# Designing a minibinder for a Succinivibrio PaaI family thioesterase

The target is a PaaI family thioesterase from Succinivibrio.

Target sequence: MNKSPDFRNTLMEALGMKILPMKNGKYYASMPVDHRTVQIQGCLHGGASIALAETLAGYASSTLCSQEEFPVGISVTANHINTACAGTVIAEATPIKLGKRLHLWQVDILNDNKDILSTVRITNYLISHNS

Starting binder sequence: SERERHRAFMATLRPVLQELVAQGLVTQKSFDETMRDNAGEEAAGQPPLLLDADDNLVIIQPGATSDEVREKVRRARQ

Computed backbone of the complex, before any changes:
Amino acid sequence: MNKSPDFRNTLMEALGMKILPMKNGKYYASMPVDHRTVQIQGCLHGGASIALAETLAGYASSTLCSQEEFPVGISVTANHINTACAGTVIAEATPIKLGKRLHLWQVDILNDNKDILSTVRITNYLISHNS
Amino acid sequence: SERERHRAFMATLRPVLQELVAQGLVTQKSFDETMRDNAGEEAAGQPPLLLDADDNLVIIQPGATSDEVREKVRRARQ
Repeated sequence: MNKSPDFRNTLMEALGMKILPMKNGKYYASMPVDHRTVQIQGCLHGGASIALAETLAGYASSTLCSQEEFPVGISVTANHINTACAGTVIAEATPIKLGKRLHLWQVDILNDNKDILSTVRITNYLISHNS
Repeated sequence: SERERHRAFMATLRPVLQELVAQGLVTQKSFDETMRDNAGEEAAGQPPLLLDADDNLVIIQPGATSDEVREKVRRARQ
């Protein structure tokens, strides 16, 4: 069974995002640092980092909810504390709280040495397909 | 092509990781998972993720050299 989501014709495809396999109960995704994702000085755009974090948290919540539910992002707070100007960055999502209707995620954006470039808190709300 | 580069990289990576398993730096389980997770064409361009013998995450950049991989695994244990 293919576990990768279909990103065709989405922002995720446009920015080169990929969902990676889980490790140790944590969720991972990658995104290149290149012309698709950099800001005017040639380093990773903070907004691209936020888009990656929201993509991963949304995916992570979707693997945990029933087929009658889907997650909607309702809050994001980010601090950009370092940057990268080349290579590939990794998002790492860890659950802070997985409630019945709300998921709170900690998402760190890392370089390949696991230095934190951005730290992001994301709240997803679970809504029903049939409502 | 990106798929051809990925296949070539994984072919280079496999023996390096086998060496690290023999040295006790990577578990057989982590090696098997990493090879499985990166075997399909859909994996092209993704950085392989590996756990060392102490469960530390190691991020392998696509196209990393064998020496870069060895060094990264050894540094993760420090």

All structures, and all gains or losses in binding, are computed predictions that no measurement has confirmed.

## The binder's strands and nearby residues

What does L51D/A64M do to the starting binder? Leu51, in its first strand, rests against the target's Lys23 and Asn24, while Ala64 lies in a loop with no lasting target contact.

Prediction: The mutant is computed to be strongly unfavorable, with no reliable bound arrangement. Aspartate may be a poor substitute for leucine's nonpolar surface, even beside a lysine, but the two swaps cannot be separated.

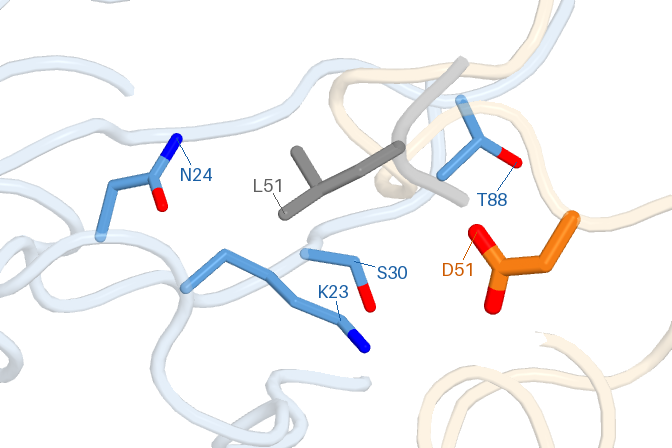
L51D overlaid on the starting pose near the target's Lys23 and Asn24, with the old side chain gray, the new one orange and target residues blue. In every panel, a dashed line is a polar contact in that particular model; some don't hold up in repeat predictions, and the text doesn't count them.

How does Q61M fare? Gln61, in the binder's second strand, lies against the target's Asp112.

Prediction: It is predicted to improve binding and becomes the parent sequence, the design on which further swaps are made. Met61 keeps the Asp112 contact and also reaches the target's Thr88, whose methyl group probably suits a flexible, nonpolar neighbor.

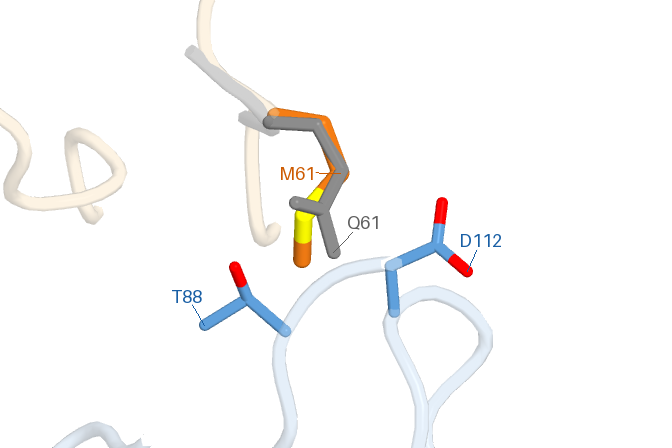
Q61M with the target's Thr88 and Asp112.

What follows from L49F/M61S? The binder's Leu49, in the first strand, nestles among the target's Leu20, Lys23 and Tyr28, and Met61 covers the target's Thr88 and Asp112.

Prediction: The pair underperforms badly in silico, leaving no trustworthy pose. Phenylalanine may fit poorly in leucine's space, and serine is probably too short to replace methionine. Either could be responsible.

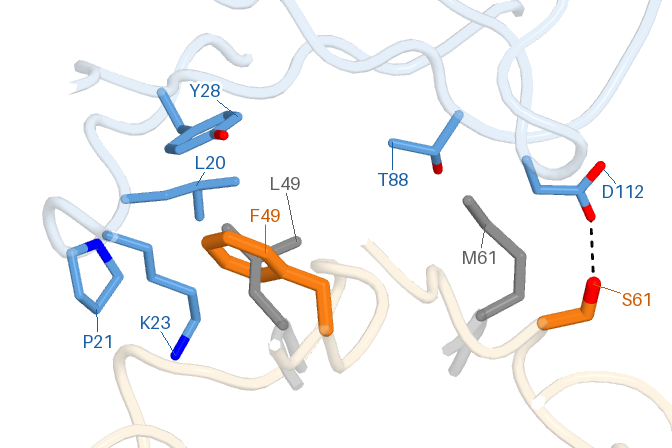
L49F/M61S with the target's Leu20, Lys23, Tyr28, Thr88 and Asp112.

What about I59S/K72L? Ile59, in the binder's second strand, meets the target's Ile90 and Asp112. Lys72, in the third helix, forms a salt bridge with that aspartate and a hydrogen bond to its backbone.

Prediction: This mutant is predicted to bind far worse, and its placement is uncertain. Serine offers little nonpolar surface and leucine has no charge, so two different kinds of attraction are likely lost together.

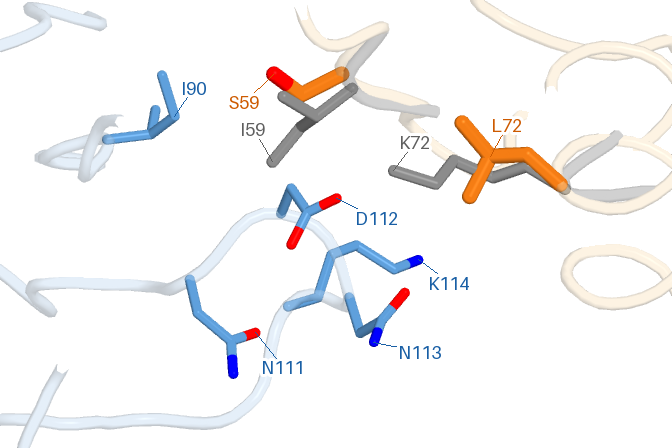
I59S/K72L overlaid on the parent's pose near the target's Ile90 and Asp112.

Does T65S make a difference? Thr65 sits in a binder loop and has no steady hold on the target.

Prediction: Computed binding is essentially unchanged, and the parent sequence stays. Ser65 also lacks a stable contact, so the missing methyl group probably has little bearing on the interface.

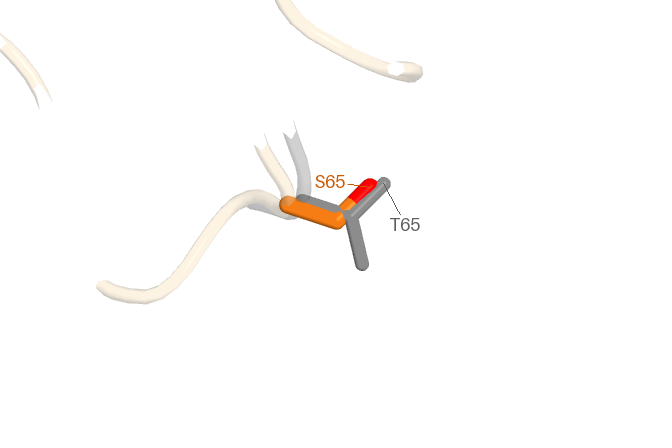
T65S, with no target residue near enough to draw.

What is the effect of T34E/N56M? Thr34, in the binder's second helix, grazes the target's Lys23, and Asn56, in the second strand, brushes the target's Lys114.

Prediction: The swaps are predicted to impair binding severely, and no dependable pose emerges. Such faint original contacts do not explain a loss this large.

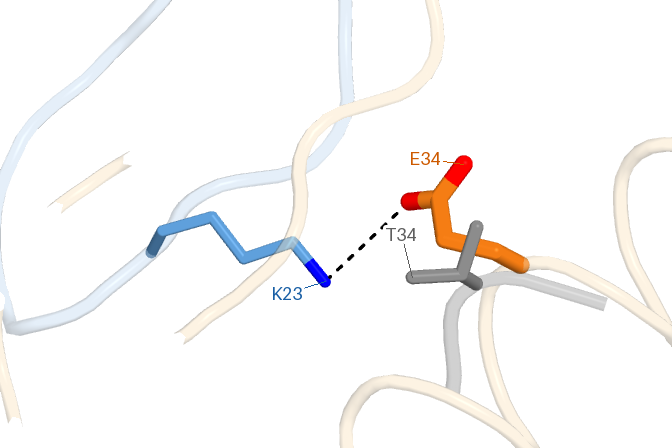
T34E with the target's Lys23.

## The loop before the first strand and the central contacts

How does the binder respond to Q46L/P48A? Its loop residue Gln46 leans on the target's Leu20, while Pro48, in the first strand, has no consistent target contact.

Prediction: The mutant outperforms the parent sequence in silico and replaces it. Leu46 lies against both Lys18 and Leu20 of the target, and Ala48 remains without a steady contact. Three binder contacts disappear: Glu33's salt bridge to the target's Lys23, Ala44's backbone hydrogen bond to Lys18, and Pro47's contact with Leu20. Better nonpolar packing by Leu46 may outweigh these losses, though Ala48 could help by changing the local backbone.

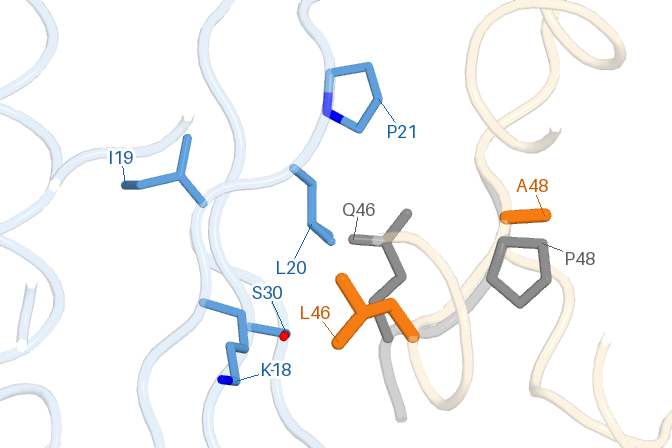
Q46L/P48A with the target's Lys18, Leu20 and Pro21.

What happens with L49F/L57A? The binder's Leu49 touches the target's Leu20, Lys23 and Tyr28. Leu57, in the second strand, sits against the target's Tyr28 and Lys114 and makes a backbone hydrogen bond to the latter.

Prediction: Binding is predicted to weaken sharply, with no well-defined complex. Alanine could still make the backbone bond, but would cover much less of Tyr28. Both mutants carrying Phe49 fare poorly, although each has a second swap that could account for it.

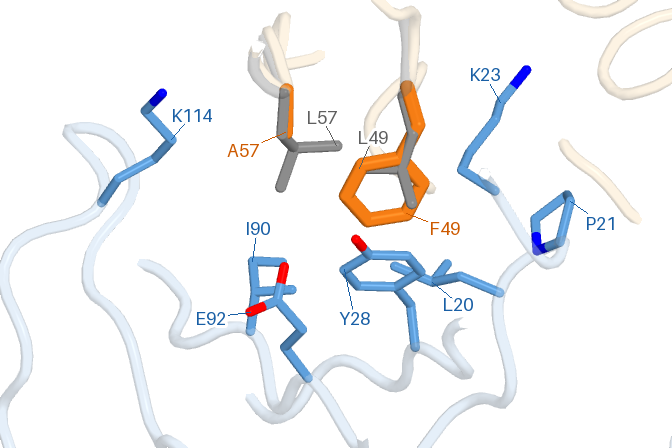
L49F/L57A overlaid on the parent's pose near the target's Leu20, Lys23, Tyr28 and Lys114.

Where does L46F/I59G lead? The binder's Leu46 covers the target's Lys18 and Leu20, and Ile59 rests on the target's Ile90 and Asp112.

Prediction: The combination is computed to be highly unfavorable and cannot be placed with confidence. Glycine removes the side chain facing Ile90 and may loosen the strand. That could be enough, so the effect of Phe46 itself remains unknown.

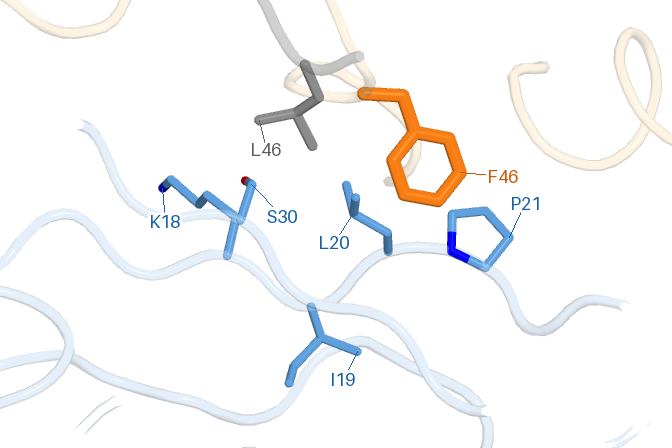
L46F overlaid on the parent's pose near the target's Lys18 and Leu20.

## Around the target's Asn24 and Asp112

What comes of L51Q/K72H? The binder's Leu51 lies along the target's Lys23 and Asn24, while Lys72 holds the target's Asp112 through a salt bridge and a hydrogen bond.

Prediction: The mutant is predicted to bind much worse. Gln51 retains only the Asn24 contact, and His72 just skims the target's Asp112 and Asn113. Histidine is shorter than lysine and mostly uncharged at neutral pH, which likely explains the missing salt bridge, though both swaps may contribute to the decline.

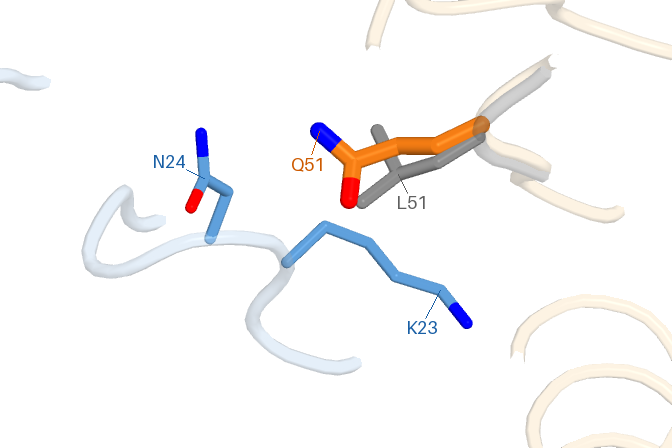
L51Q with the target's Lys23 and Asn24.

Does Q18E matter? The binder's Gln18 belongs to its first helix and makes no persistent contact with the target.

Prediction: The swap is computed to be about neutral and is not kept. Glu18 finds no target partner either, so its charge is probably too remote to count.

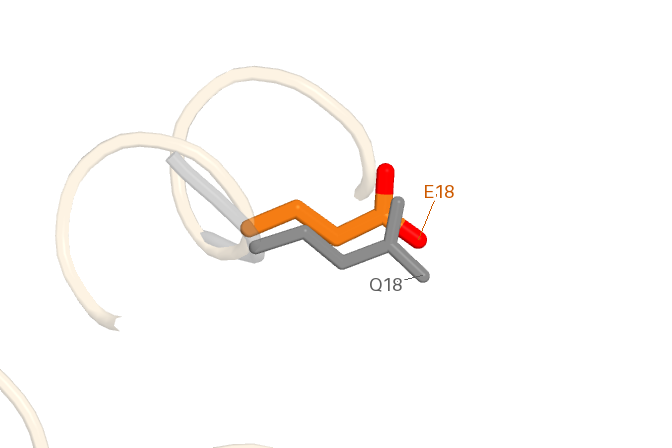
Q18E, with no target residue within drawing range.

How does D55P/K72W compare with the parent sequence? Asp55, in the binder's second strand, has a backbone hydrogen bond to the target's Asn24 in the starting design but now only brushes it. Lys72 pairs with the target's Asp112.

Prediction: It underperforms by a wide margin in silico and yields no credible pose. Tryptophan is bulky and cannot form a salt bridge, while proline restricts the backbone and lacks an amide hydrogen. Either might disrupt the fit.

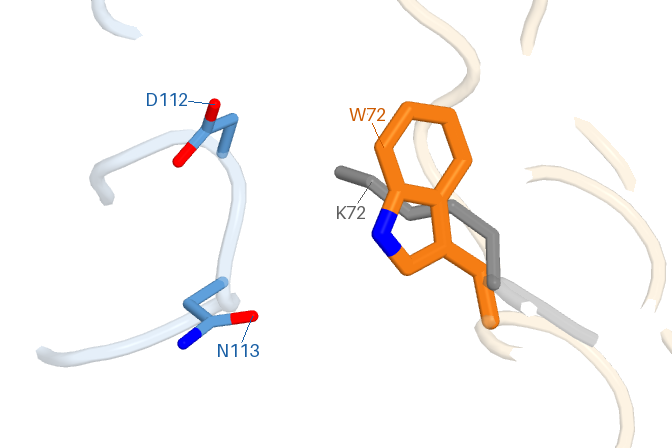
K72W with the target's Asp112 and Asn113.

What does L51D/D55G bring? The binder's Leu51 contacts the target's Lys23 and Asn24, and Asp55 lightly touches that same asparagine.

Prediction: These swaps are predicted to weaken binding greatly. Asp51 hydrogen-bonds to Asn24 but leaves Lys23, and Gly55 has no steady contact. The binder's Asp37 and Leu49 also let go of Lys23, and Pro47 moves from the target's Ile90 to Leu20. Although the binder's Glu33 regains its salt bridge to Lys23, the new polar bonds apparently fail to make up for the disturbed packing.

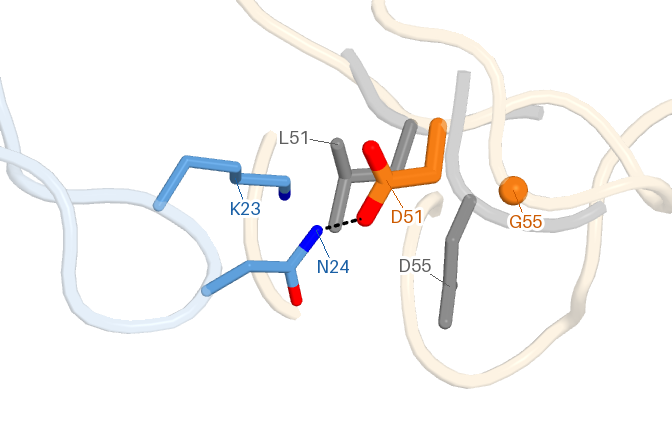
L51D/D55G with the target's Lys23 and Asn24.

And D55E alone? The binder's Asp55 sits at the fringe of the interface, in faint contact with the target's Asn24.

Prediction: The mutant performs on a par with the parent sequence in silico and is set aside. Glu55 keeps the negative charge and the same light touch, suggesting that the extra length gains nothing.

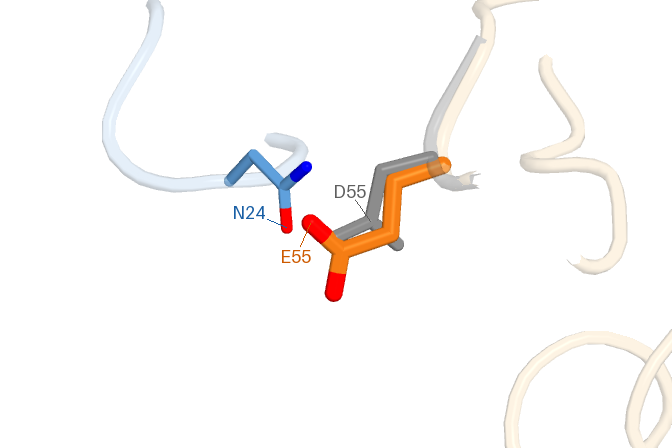
D55E with the target's Asn24.

## The helices and loops flanking the strands

What results from D37Y/L49V? Asp37, in the binder's second helix, rests on the target's Pro21 and forms a salt bridge with Lys23. Leu49 sits among the target's Leu20, Lys23 and Tyr28.

Prediction: The pair is predicted to impair binding heavily. Tyr37 gives up the salt bridge, spreads over the target's Met1, Leu20 and Pro21, and hydrogen-bonds to the backbone of Ile19. Val49 only grazes the target's Leu20, Lys23 and Ile90, and the binder's Pro47 loses Ile90. The binder's Glu33, Asp55 and Lys72 gain polar bonds to the target's Lys23, Asn24 and Asn113, respectively. These peripheral gains probably cannot offset looser central packing and the loss of Asp37's charge.

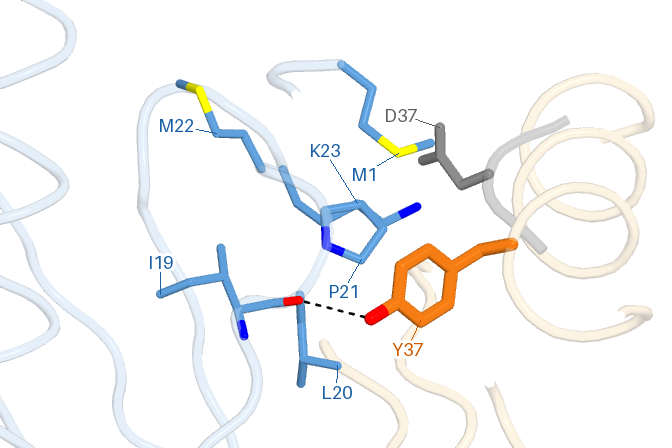
D37Y with the target's Met1, Ile19, Leu20, Pro21 and Lys23.

What does P47N change? Pro47, in the loop before the binder's first strand, lies on the target's Ser30 and Ile90.

Prediction: This swap is computed to be unfavorable. Asn47 keeps Ile90 but loses Ser30, and the binder's Met61 slips off the target's Thr88, even as Lys72 gains a hydrogen bond to the target's Asn113. Proline's rigid, nonpolar ring likely provides both packing and a well-positioned loop.

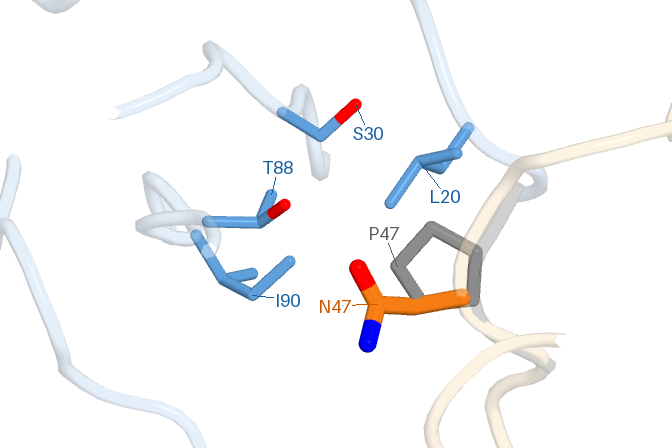
P47N with the target's Ser30, Thr88 and Ile90.

How does T34D/I59H turn out? The binder's Thr34 is in slight contact with the target's Lys23, and Ile59 presses against the target's Ile90 and Asp112.

Prediction: Far worse binding is predicted, without a reliable pose. Histidine's polar ring may suit Ile90 poorly, in keeping with the serine and glycine mutants at position 59. However, both mutants with an acid at position 34 also fare badly, so the cause remains open.

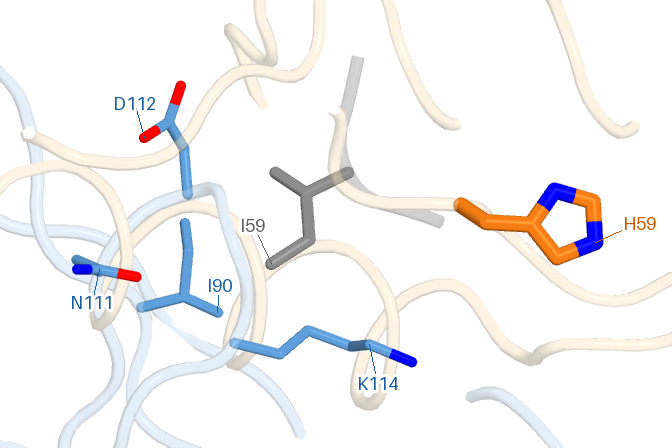
I59H overlaid on the parent's pose near the target's Ile90 and Asp112.

What is the effect of M10L/P15S? Met10 and Pro15 lie in the binder's first helix, and neither has a lasting target contact.

Prediction: The mutant is predicted to strengthen binding and becomes the parent sequence. Leu10 and Ser15 make no steady target contacts either, but the binder's Lys72 gains a hydrogen bond to the target's Asn113. That bond also appears in poorer mutants, so it is an incomplete explanation. Removing a proline may steady the helix, though neither swap is tested alone.

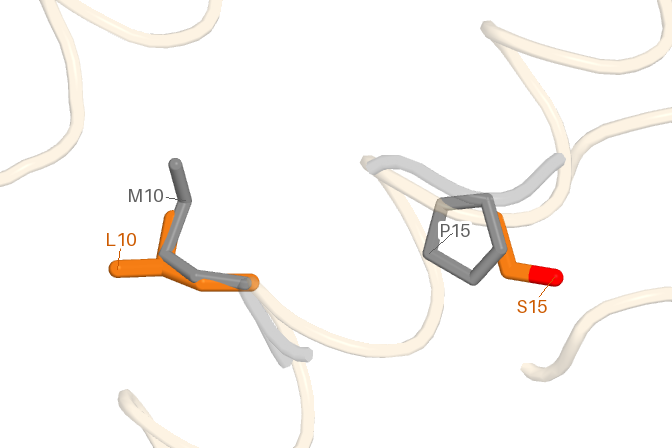
M10L/P15S, with no target residue close enough to show.

What about E41P/A64S? Glu41 and Ala64 both occupy binder loops and have no stable target contacts.

Prediction: Binding is predicted to stay much the same, so the parent sequence is retained. Neither new residue engages the target. The binder's Lys72 trades its hydrogen bond to the target's Asn113 for packing against Asp112, apparently at little net cost.

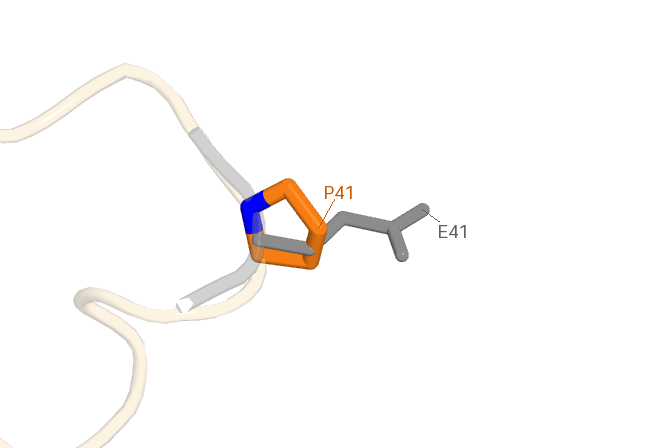
E41P, with no target residue near enough to appear.

## The whole interface

The best design carries M10L/P15S/Q46L/P48A/Q61M. It is predicted to bind far better than the starting binder, with a confidently modelled interface.

Final binder sequence: SERERHRAFLATLRSVLQELVAQGLVTQKSFDETMRDNAGEEAAGLPALLLDADDNLVIIMPGATSDEVREKVRRARQ

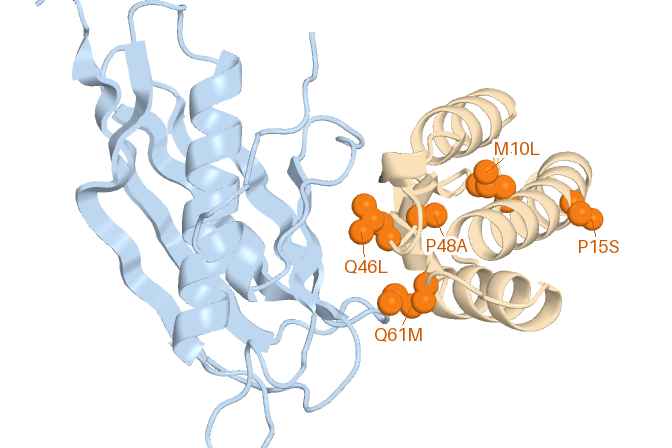
The final complex, with the target pale blue, the binder pale orange and the side chains that differ from the start as orange spheres.

The predictions favor a binder that lays nonpolar side chains across the target's Leu20, Tyr28, Thr88 and Ile90 and along the stems of nearby lysines. That means leucines at binder positions 46, 49, 51 and 57, a rigid proline at 47, a branched hydrophobic residue at 59 and a long, flexible methionine at 61. Only the preferences at 47 and 61 rest on single swaps; the others are inferred from pairs.

Around this patch, the predictions favor complementary charges. The binder's Asp37 pairs with the target's Lys23, and its Lys72 pairs with the target's Asp112 while reaching Asn113, against which the binder's Arg75 also rests. Away from the contacts, a first helix with Leu10 and Ser15 is favored, while the swaps tried at 18 and 65, and D55E, make little difference.

The predictions argue against shrinking the side chains at 49, 57 or 59, placing phenylalanine at 49, introducing polar residues at 47, 51 or 59, and removing the charge at 37 or 72. Acids at 34 also call for caution. Extra hydrogen bonds at the rim do not appear to compensate for lost packing at the center.